Designing a minibinder against a carboxypeptidase-like regulatory domain

The surface covered by the binder consists of several short strands and their flanking loops, on a carboxypeptidase-like regulatory domain-containing protein from Bacteroidales. It offers an exposed strand edge, aromatic and aliphatic side chains, and several acidic groups. The binder has 71 residues, forming three helices and a short strand. All structures and effects on binding described here come from computational prediction, not from laboratory measurement.

Target sequence: MKKLAVILIATILAANVVSARNDDKKEAKSSNTSSMVKTIKGVVVDKTTGEGLAGASVMVNDKVIYTDFEGNFSVKLSEPKAKIRVGLISYSTTELEINKNLNELKVELDAVE

Starting binder: SYEELRRRYANLERPGGSEDDQIEVVRLMADALGRWMRENPDEATAREYRIYRRMRRRLEIARRRLARAAQ

This is the structural model for those sequences.
């Protein structure tokens, strides 16, 4: 468990800048890498009206969060990228890929009659 | 205040994500907003009422769709 997480983090950092990173810095680096969790903010809206959609589900890595009364949400992304699935009752489900380069995201859902 | 209510229901994390779970979350949030508006009639504005009405409309649409699908 711990070794797999360290290997992944070291791989990301070993590209260029961290050529001298050894085991002594590995755990401190892992702690610093944990601080690299990116918070991506977003809003879910009705594609036709532009209204914020309260209570929409946002599934990321088997976790489900729900948007607030105005359709806003935030997700924490520890991986370089992830697929998210956004849905709401009476709307079509949308899947999209996000990555740590994003700061903000707007998800438009189509109402289903 | 409305801001406190909104923070309480921001990024609600719940297991499941099924259609039934989505309905339950929307109902829970709508009930909370409705209660807040009744308890704070001087602070509630047309904006909060519109949010509430939209949530109630989605619940009714979902109820009707589930009733038809059960046929």
């Amino acid at each position: 468990m711990k070794k797999l997480a360290v290997i992944l983090i070291a791989t990301i950092l070993a590209a260029n800048v961290v050529s001298a990173r050894n085991d002594d810095k590995k755990e401190a680096k892992s702690s610093n890498t944990s601080s690299m969790v990116k918070t991506i903010k977003g809003v879910v809206v009705d594609k036709t009206t532009g209204e914020g959609l309260a209570g929409a589900s946002v599934m990321v890595n088997d976790k489900v969060i729900y948007t607030d009364f105005e359709g806003n949400f935030s997700v924490k992304l520890s991986e370089p990228k992830a697929k998210i699935r956004v849905g709401l009752i009476s709307y079509s489900t949308t899947e999209l890929e996000i990555n740590k380069n994003l700061n903000e995201l707007k998800v438009e859902l189509d109402a289903v009659e | 205040s409305y801001e406190e209510l909104r923070r309480r229901y921001a990024n609600l994390e719940r297991p499941g994500g099924s259609e039934d779970d989505q309905i339950e979350v929307v109902r829970l949030m709508a009930d909370a907003l409705g209660r807040w508006m009744r308890e704070n009639p001087d602070e509630a504005t047309a904006r909060e009422y519109r949010i509430y009405r939209r949530m109630r409309r989605r619940l009714e649409i979902a109820r009707r769709r589930l009733a038809r699908a059960a046929q």

At the outset, the binder's strand and adjoining loop pair with the target's backbone at V64 and Y66. Side chains from all three helices surround target F69, while the second and third helices also meet target L88 and I89. Each candidate is built on the best design so far, called the working design, and compared with it. Changes always name binder residues.

The first candidate is R47M+R65K, both in the third helix. R47 forms a salt bridge with target E70, and R65 only grazes target S90 and V112. Next to the working design, this variant is predicted to bind about equally well. M47 merely brushes E70, K65 has no lasting contact, and binder E13 gains a salt bridge with target K63. The R47 bridge may be worth little, or the new one may offset its loss. Neither change is kept.

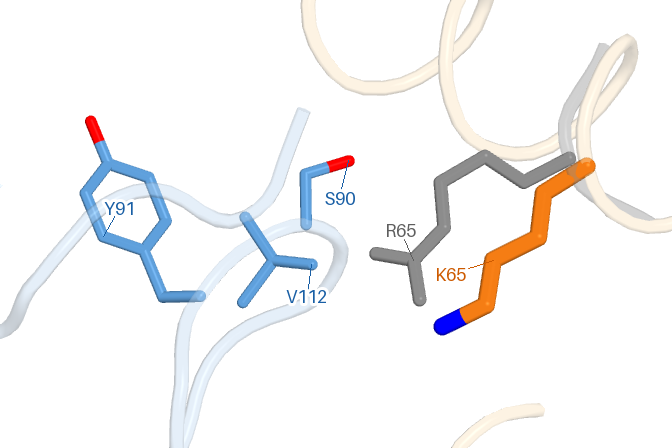
R65K beside target S90, Y91 and V112, with the old side chain in gray, the new one in orange and target residues in blue. The close-ups each come from a single predicted structure, whose polar contacts are dashed; the text goes by what most predictions agree on, which may be fewer bonds.

R68I replaces a third-helix arginine that has no consistent contact with the target. The binder with R68I should bind about as avidly as the working design. Isoleucine finds no partner either, so its hydrophobic surface presumably has nothing to contribute here. The change is dropped.

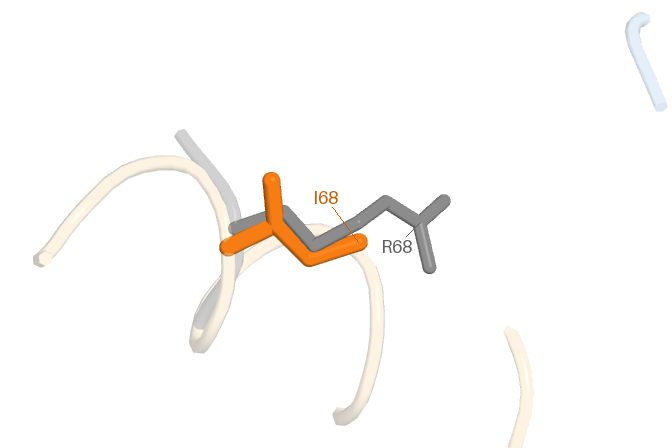
R68I, with no target residue near enough to be drawn.

Next comes L12F+Q22Y. In the strand, L12 pairs with the backbone of target Y66. In the second helix, Q22 lies against target S57 and L88 and hydrogen bonds to S57 and the I89 backbone. The pair is expected to weaken binding. F12 keeps the pairing and adds packing against Y66, and the bridge from E13 to target K63 appears again. Y22 touches target S57, G87, L88 and I89 but loses the bond to I89. The bulky ring may suit this site poorly, although either change could be responsible. Both are discarded.

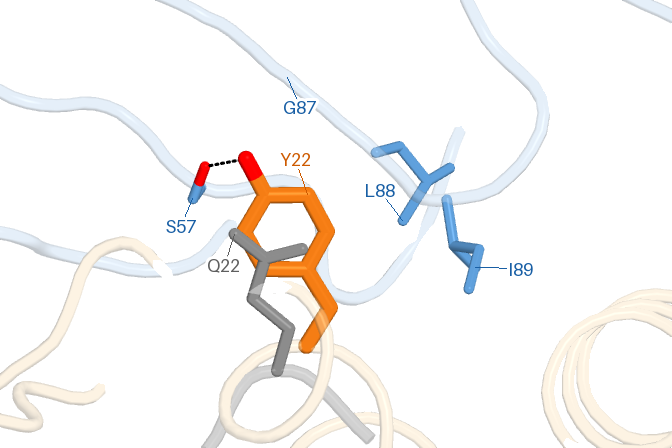
Q22Y among target S57, G87, L88 and I89.

G17A alters the loop after the strand, where glycine only skims target V64 and Y66. Compared with the working design, this variant is predicted to bind better. The new methyl group rests on V64, and the backbone of neighboring G16 gains a hydrogen bond to Y66. Binder E13 shifts from target I65 to K63, and Q22 packs less against target S57. Alanine has fewer backbone conformations than glycine, so it probably steadies the loop while covering a small hydrophobic patch. G17A enters the working design.

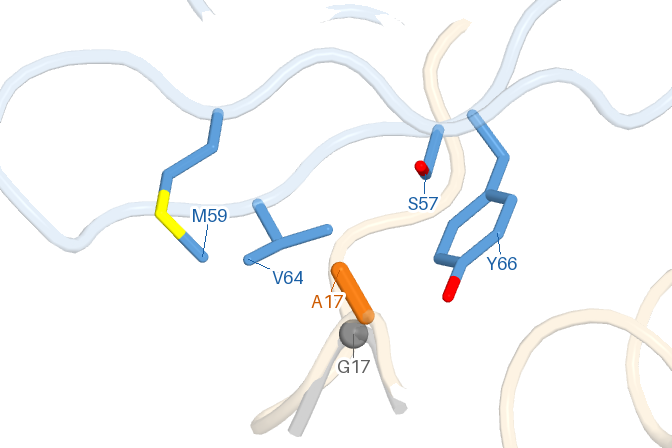
G17A near target S57, M59, V64 and Y66.

In L5F+R58Y, first-helix L5 starts against target F69. Third-helix R58 lies along target L88, I89 and Y91, with a salt bridge to E51 and a hydrogen bond to Y91. The candidate should bind about as avidly as the working design. Both rings preserve the packing of the residues they replace, but Y58 loses the polar links. Binder R54 gains a bond to the target G52 backbone, while R6 and A62 lose some packing. Gains and losses may roughly cancel, and the working design stands.

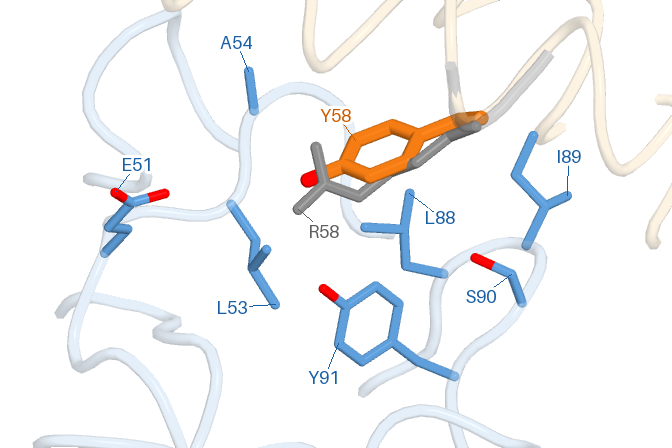
R58Y with target E51, L53, A54, L88, I89, S90 and Y91.

V26H+A62G changes two residues that touch target I89, one in the second helix and one in the third. V26 also meets target G55. The combination is expected to improve binding. H26 sits against G55, G62 scarcely reaches I89, and binder I61 now packs against I89 while I23 ceases to. Q22 loses its bond to target S57, and R58 its packing against target Y91. A target glycine leaves backbone exposed for a flat ring to cover, and a smaller residue at 62 may let the helix settle differently. Neither change can be credited alone, and both are carried forward.

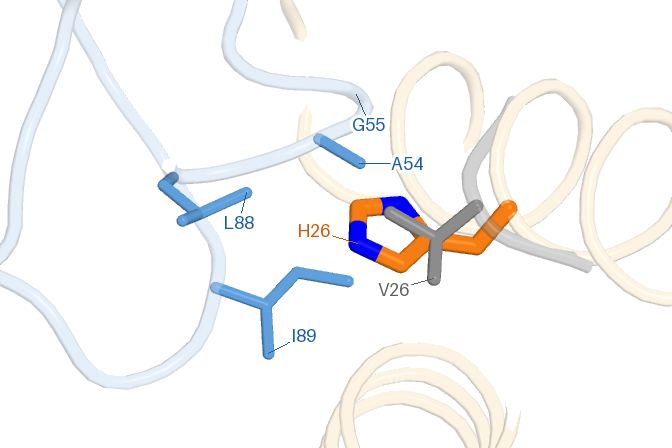
V26H beside target A54, G55, L88 and I89.

Now take A17G+Q22I. A17 rests on target V64, while Q22 touches target L88 and I89 and bonds to the I89 backbone. Next to the working design, this variant is predicted to bind worse. The loop loses its hold on V64 and the bond from G16 to Y66. I22 packs against target S57, L88 and I89 but has no side-chain group for hydrogen bonding, and binder H26 moves from target G55 to I89. Undoing the favorable alanine could explain the decline by itself, so the cost of isoleucine is uncertain. Neither change is retained.

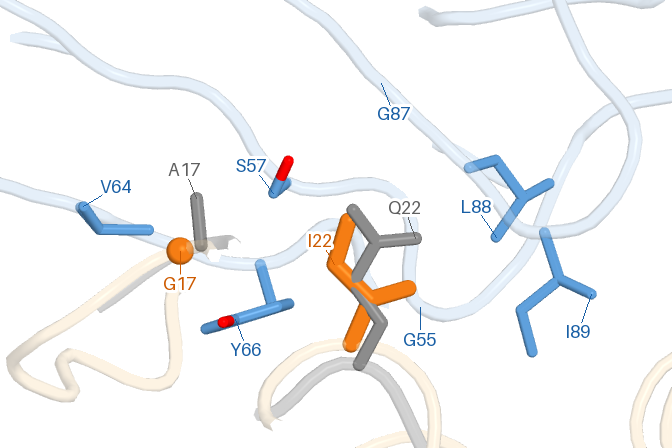
Q22I and A17G with target G55, S57, V64, Y66, G87, L88 and I89.

Q22N+L33F shortens that same glutamine and enlarges a second-helix leucine lying against target F69. This binder should bind far less avidly than the working design. N22 still touches target L88 and I89 and bonds to the backbones of both I89 and G55, while F33 still meets F69. The contacts do not explain so large a drop, though a second ring might crowd the helices around F69. The candidate is set aside.

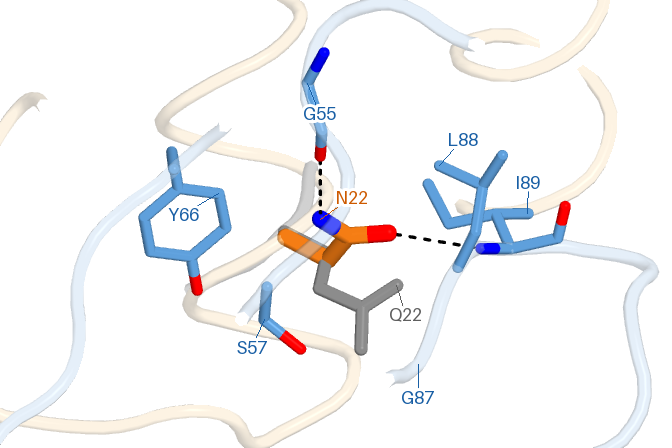
Q22N among target G55, S57, Y66, G87, L88 and I89.

E19R reverses a charge near the start of the second helix, where glutamate makes only glancing contact with target I89. It is expected to weaken binding, even though arginine now packs against I89. The reason may lie within the binder: a negative charge generally stabilizes the amino end of a helix, and a positive one opposes it. E19 stays.

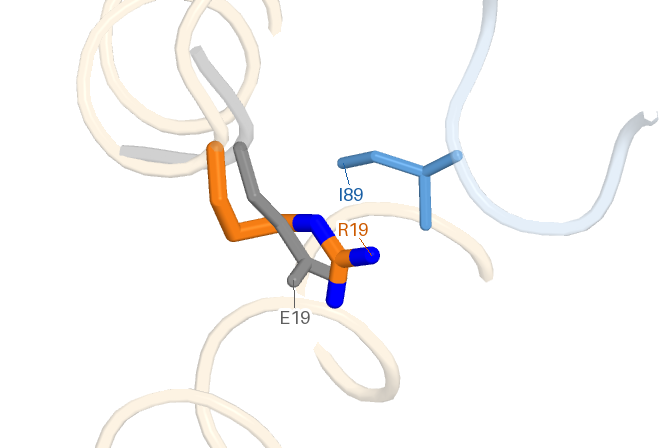
E19R next to target I89.

R6E+R47N removes two arginines facing target E70. First-helix R6 lies against it, and R47 forms the salt bridge seen earlier. Relative to the working design, the variant is predicted to bind about equally well. E6 puts a like charge near E70, N47 loses contact, and binder N11 loses its backbone bond to target Y66. Charge pairing at E70 therefore seems to matter little, perhaps because water screens it. The working design is unchanged.

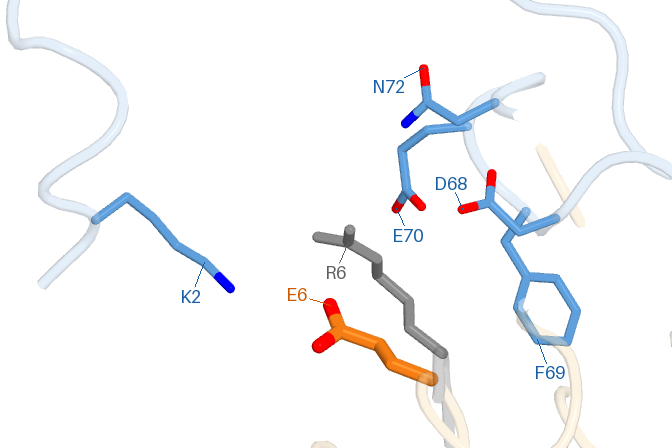
R6E with target K2, D68, F69, E70 and N72.

Q22N+R54Q again alters the glutamine at target L88 and I89, this time along with a third-helix arginine that packs and forms a salt bridge with target E51. The candidate should bind less avidly than the working design. N22 again bonds to the G55 and I89 backbones and also touches target Y66, while Q54 loses the target. The missing bridge is a plausible cause, but asparagine has now appeared in two unfavorable pairs and may share the responsibility. Both changes are dropped.

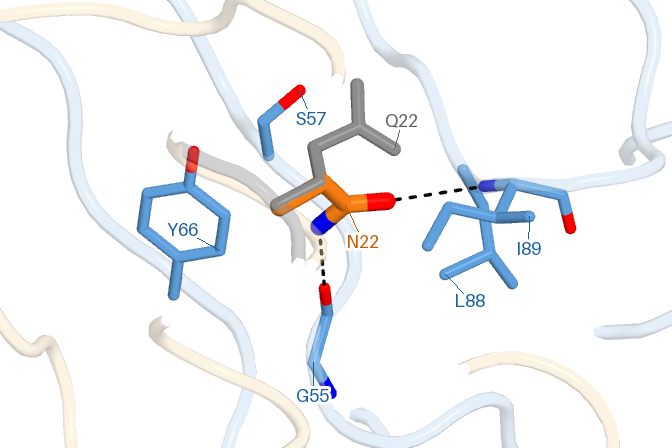
Q22N beside target G55, S57, Y66, L88 and I89.

R14F+G16A returns to the loop. R14 pairs with the backbone of target V64 and lies against Y66, to which the G16 backbone is hydrogen bonded. These changes are expected to weaken binding greatly. F14 keeps the arginine's contacts, but A16 loses the bond and only brushes target M59, D62 and V64. Binder Q22 also lets go of target L88 and I89. The loop may need a conformation that only glycine adopts easily, with any distortion spreading to the second helix, although F14 may contribute too. Neither is kept.

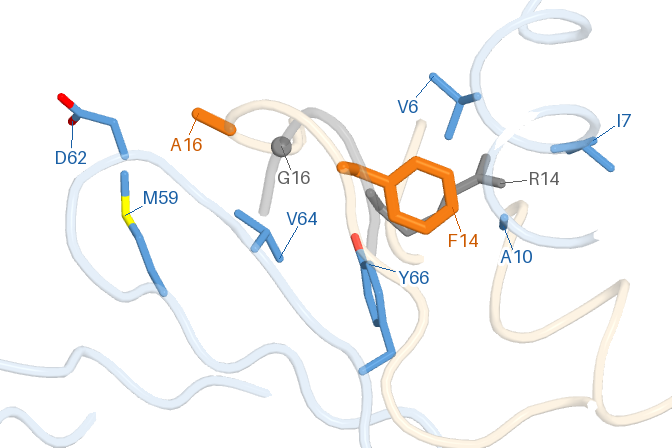
R14F and G16A with target residues including M59, D62, V64 and Y66.

R6H+A17L replaces the arginine against target E70 and the alanine against target V64. Next to the working design, this variant is predicted to bind far worse. H6 hydrogen bonds to E70, and L17 reaches target M59 as well as V64. However, G16 loses its bond to target Y66, and Q22 loses both its packing against L88 and its bond to I89. Since position 6 accepted glutamate earlier, the likelier explanation is that leucine is too large and displaces the loop. The pair is discarded.

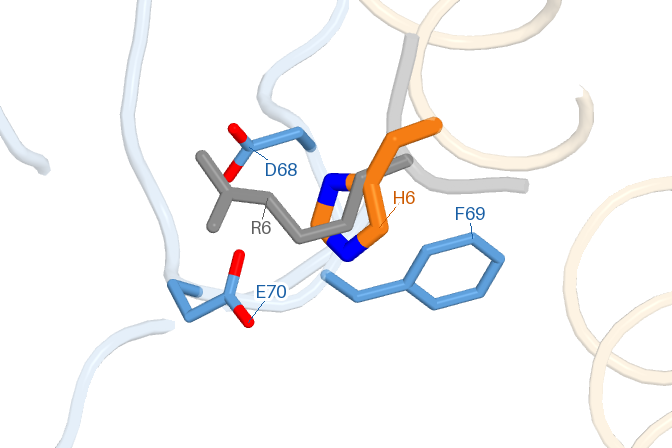
R6H near target D68, F69 and E70.

S1G+A46P changes the amino terminus and a residue early in the third helix, neither in regular contact with the target. This binder should bind more avidly than the working design. The new residues also stay clear of the target, so contacts offer no explanation. Proline is often favorable in the first turn of a helix and might help organize the fold, but its effect cannot be separated from that of glycine. Both join the working design.

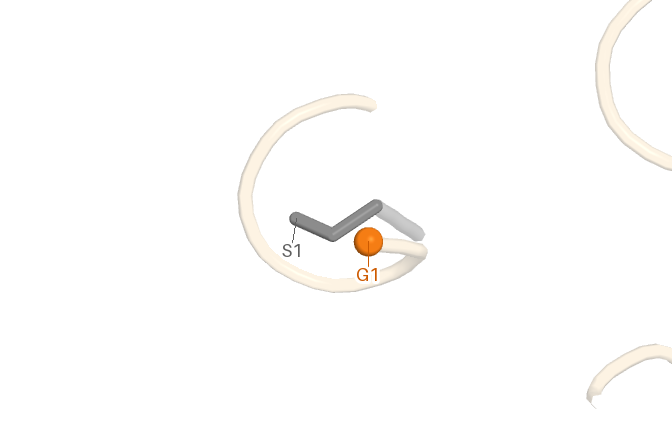
S1G, with no target residue within drawing range.

R14Q+Y49R alters the loop arginine at target V64 and Y66, together with a third-helix tyrosine that has no stable target contact. It is expected to weaken binding. Q14 preserves the backbone pairing and the contact with Y66, R49 finds no partner, and binder M29 gains packing against target G55. Nothing in these contacts accounts for the decline, and the changes are not adopted.

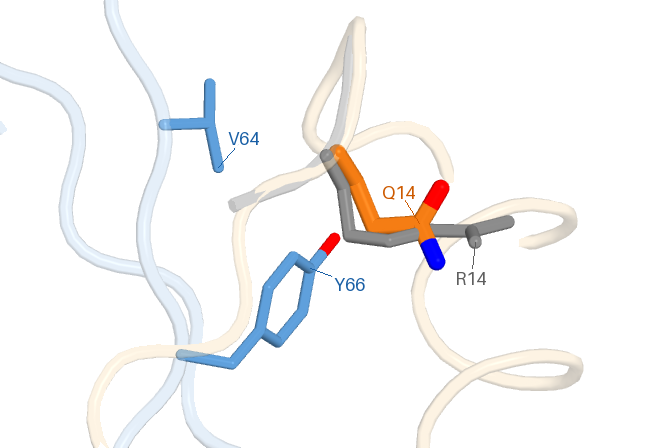
R14Q beside target V64 and Y66.

R14Q+R27E combines the same loop change with a charge reversal in the second helix, where R27 does not engage the target. Against the working design, this variant is predicted to bind worse. Q14 and M29 behave as before, and E27 stays out of contact. Two declines sharing R14Q suggest that arginine matters, perhaps through its long, charged side chain lying on the Y66 ring, though R14Q is never tested alone. Neither change is kept.

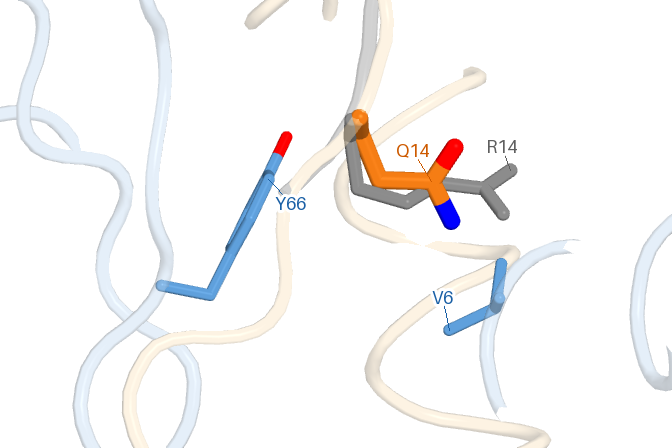
R14Q with target V6 and Y66.

The best design overall carries S1G+G17A+V26H+A46P+A62G. It is predicted to bind far better than the starting binder, and its interface is modelled with confidence.

Final binder: GYEELRRRYANLERPGASEDDQIEVHRLMADALGRWMRENPDEATPREYRIYRRMRRRLEIGRRRLARAAQ

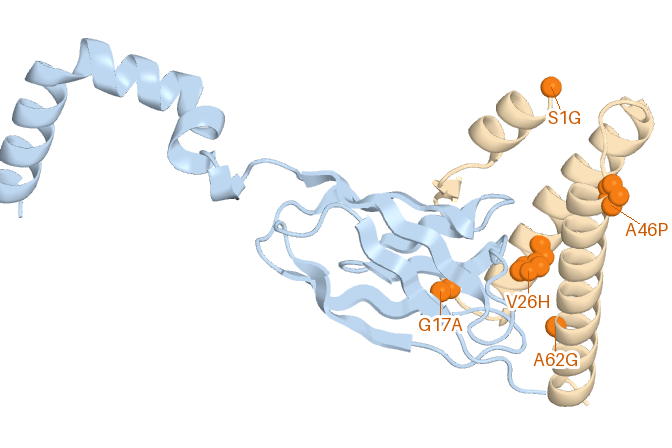
The final complex, with the target in pale blue, the binder in pale orange and side chains that differ from the start as orange spheres.

The predictions favor a binder that pairs with the target's backbone at V64 and Y66 through binder N11, L12 and R14, then continues into a closely fitted loop. That loop does best with arginine at 14, glycine at 16 and a small alanine at 17. Target F69 stays surrounded by the hydrophobic binder residues L5, Y9, M29, L33, I51 and M55. Around target G55, L88 and I89, the favored arrangement has glutamine at 22 bonding to backbone, histidine at 26 paired with glycine at 62, and R58 and I61 supplying packing.

Among the charges, the predictions support keeping binder E19 and, less certainly, R54 opposite target E51, while pairing with target E70 appears dispensable. They caution against bulk in the loop and against replacing Q22, although those changes were only tried in pairs. Extra aromatic rings bring no evident predicted gain, and an added contact is no guarantee of a better fit.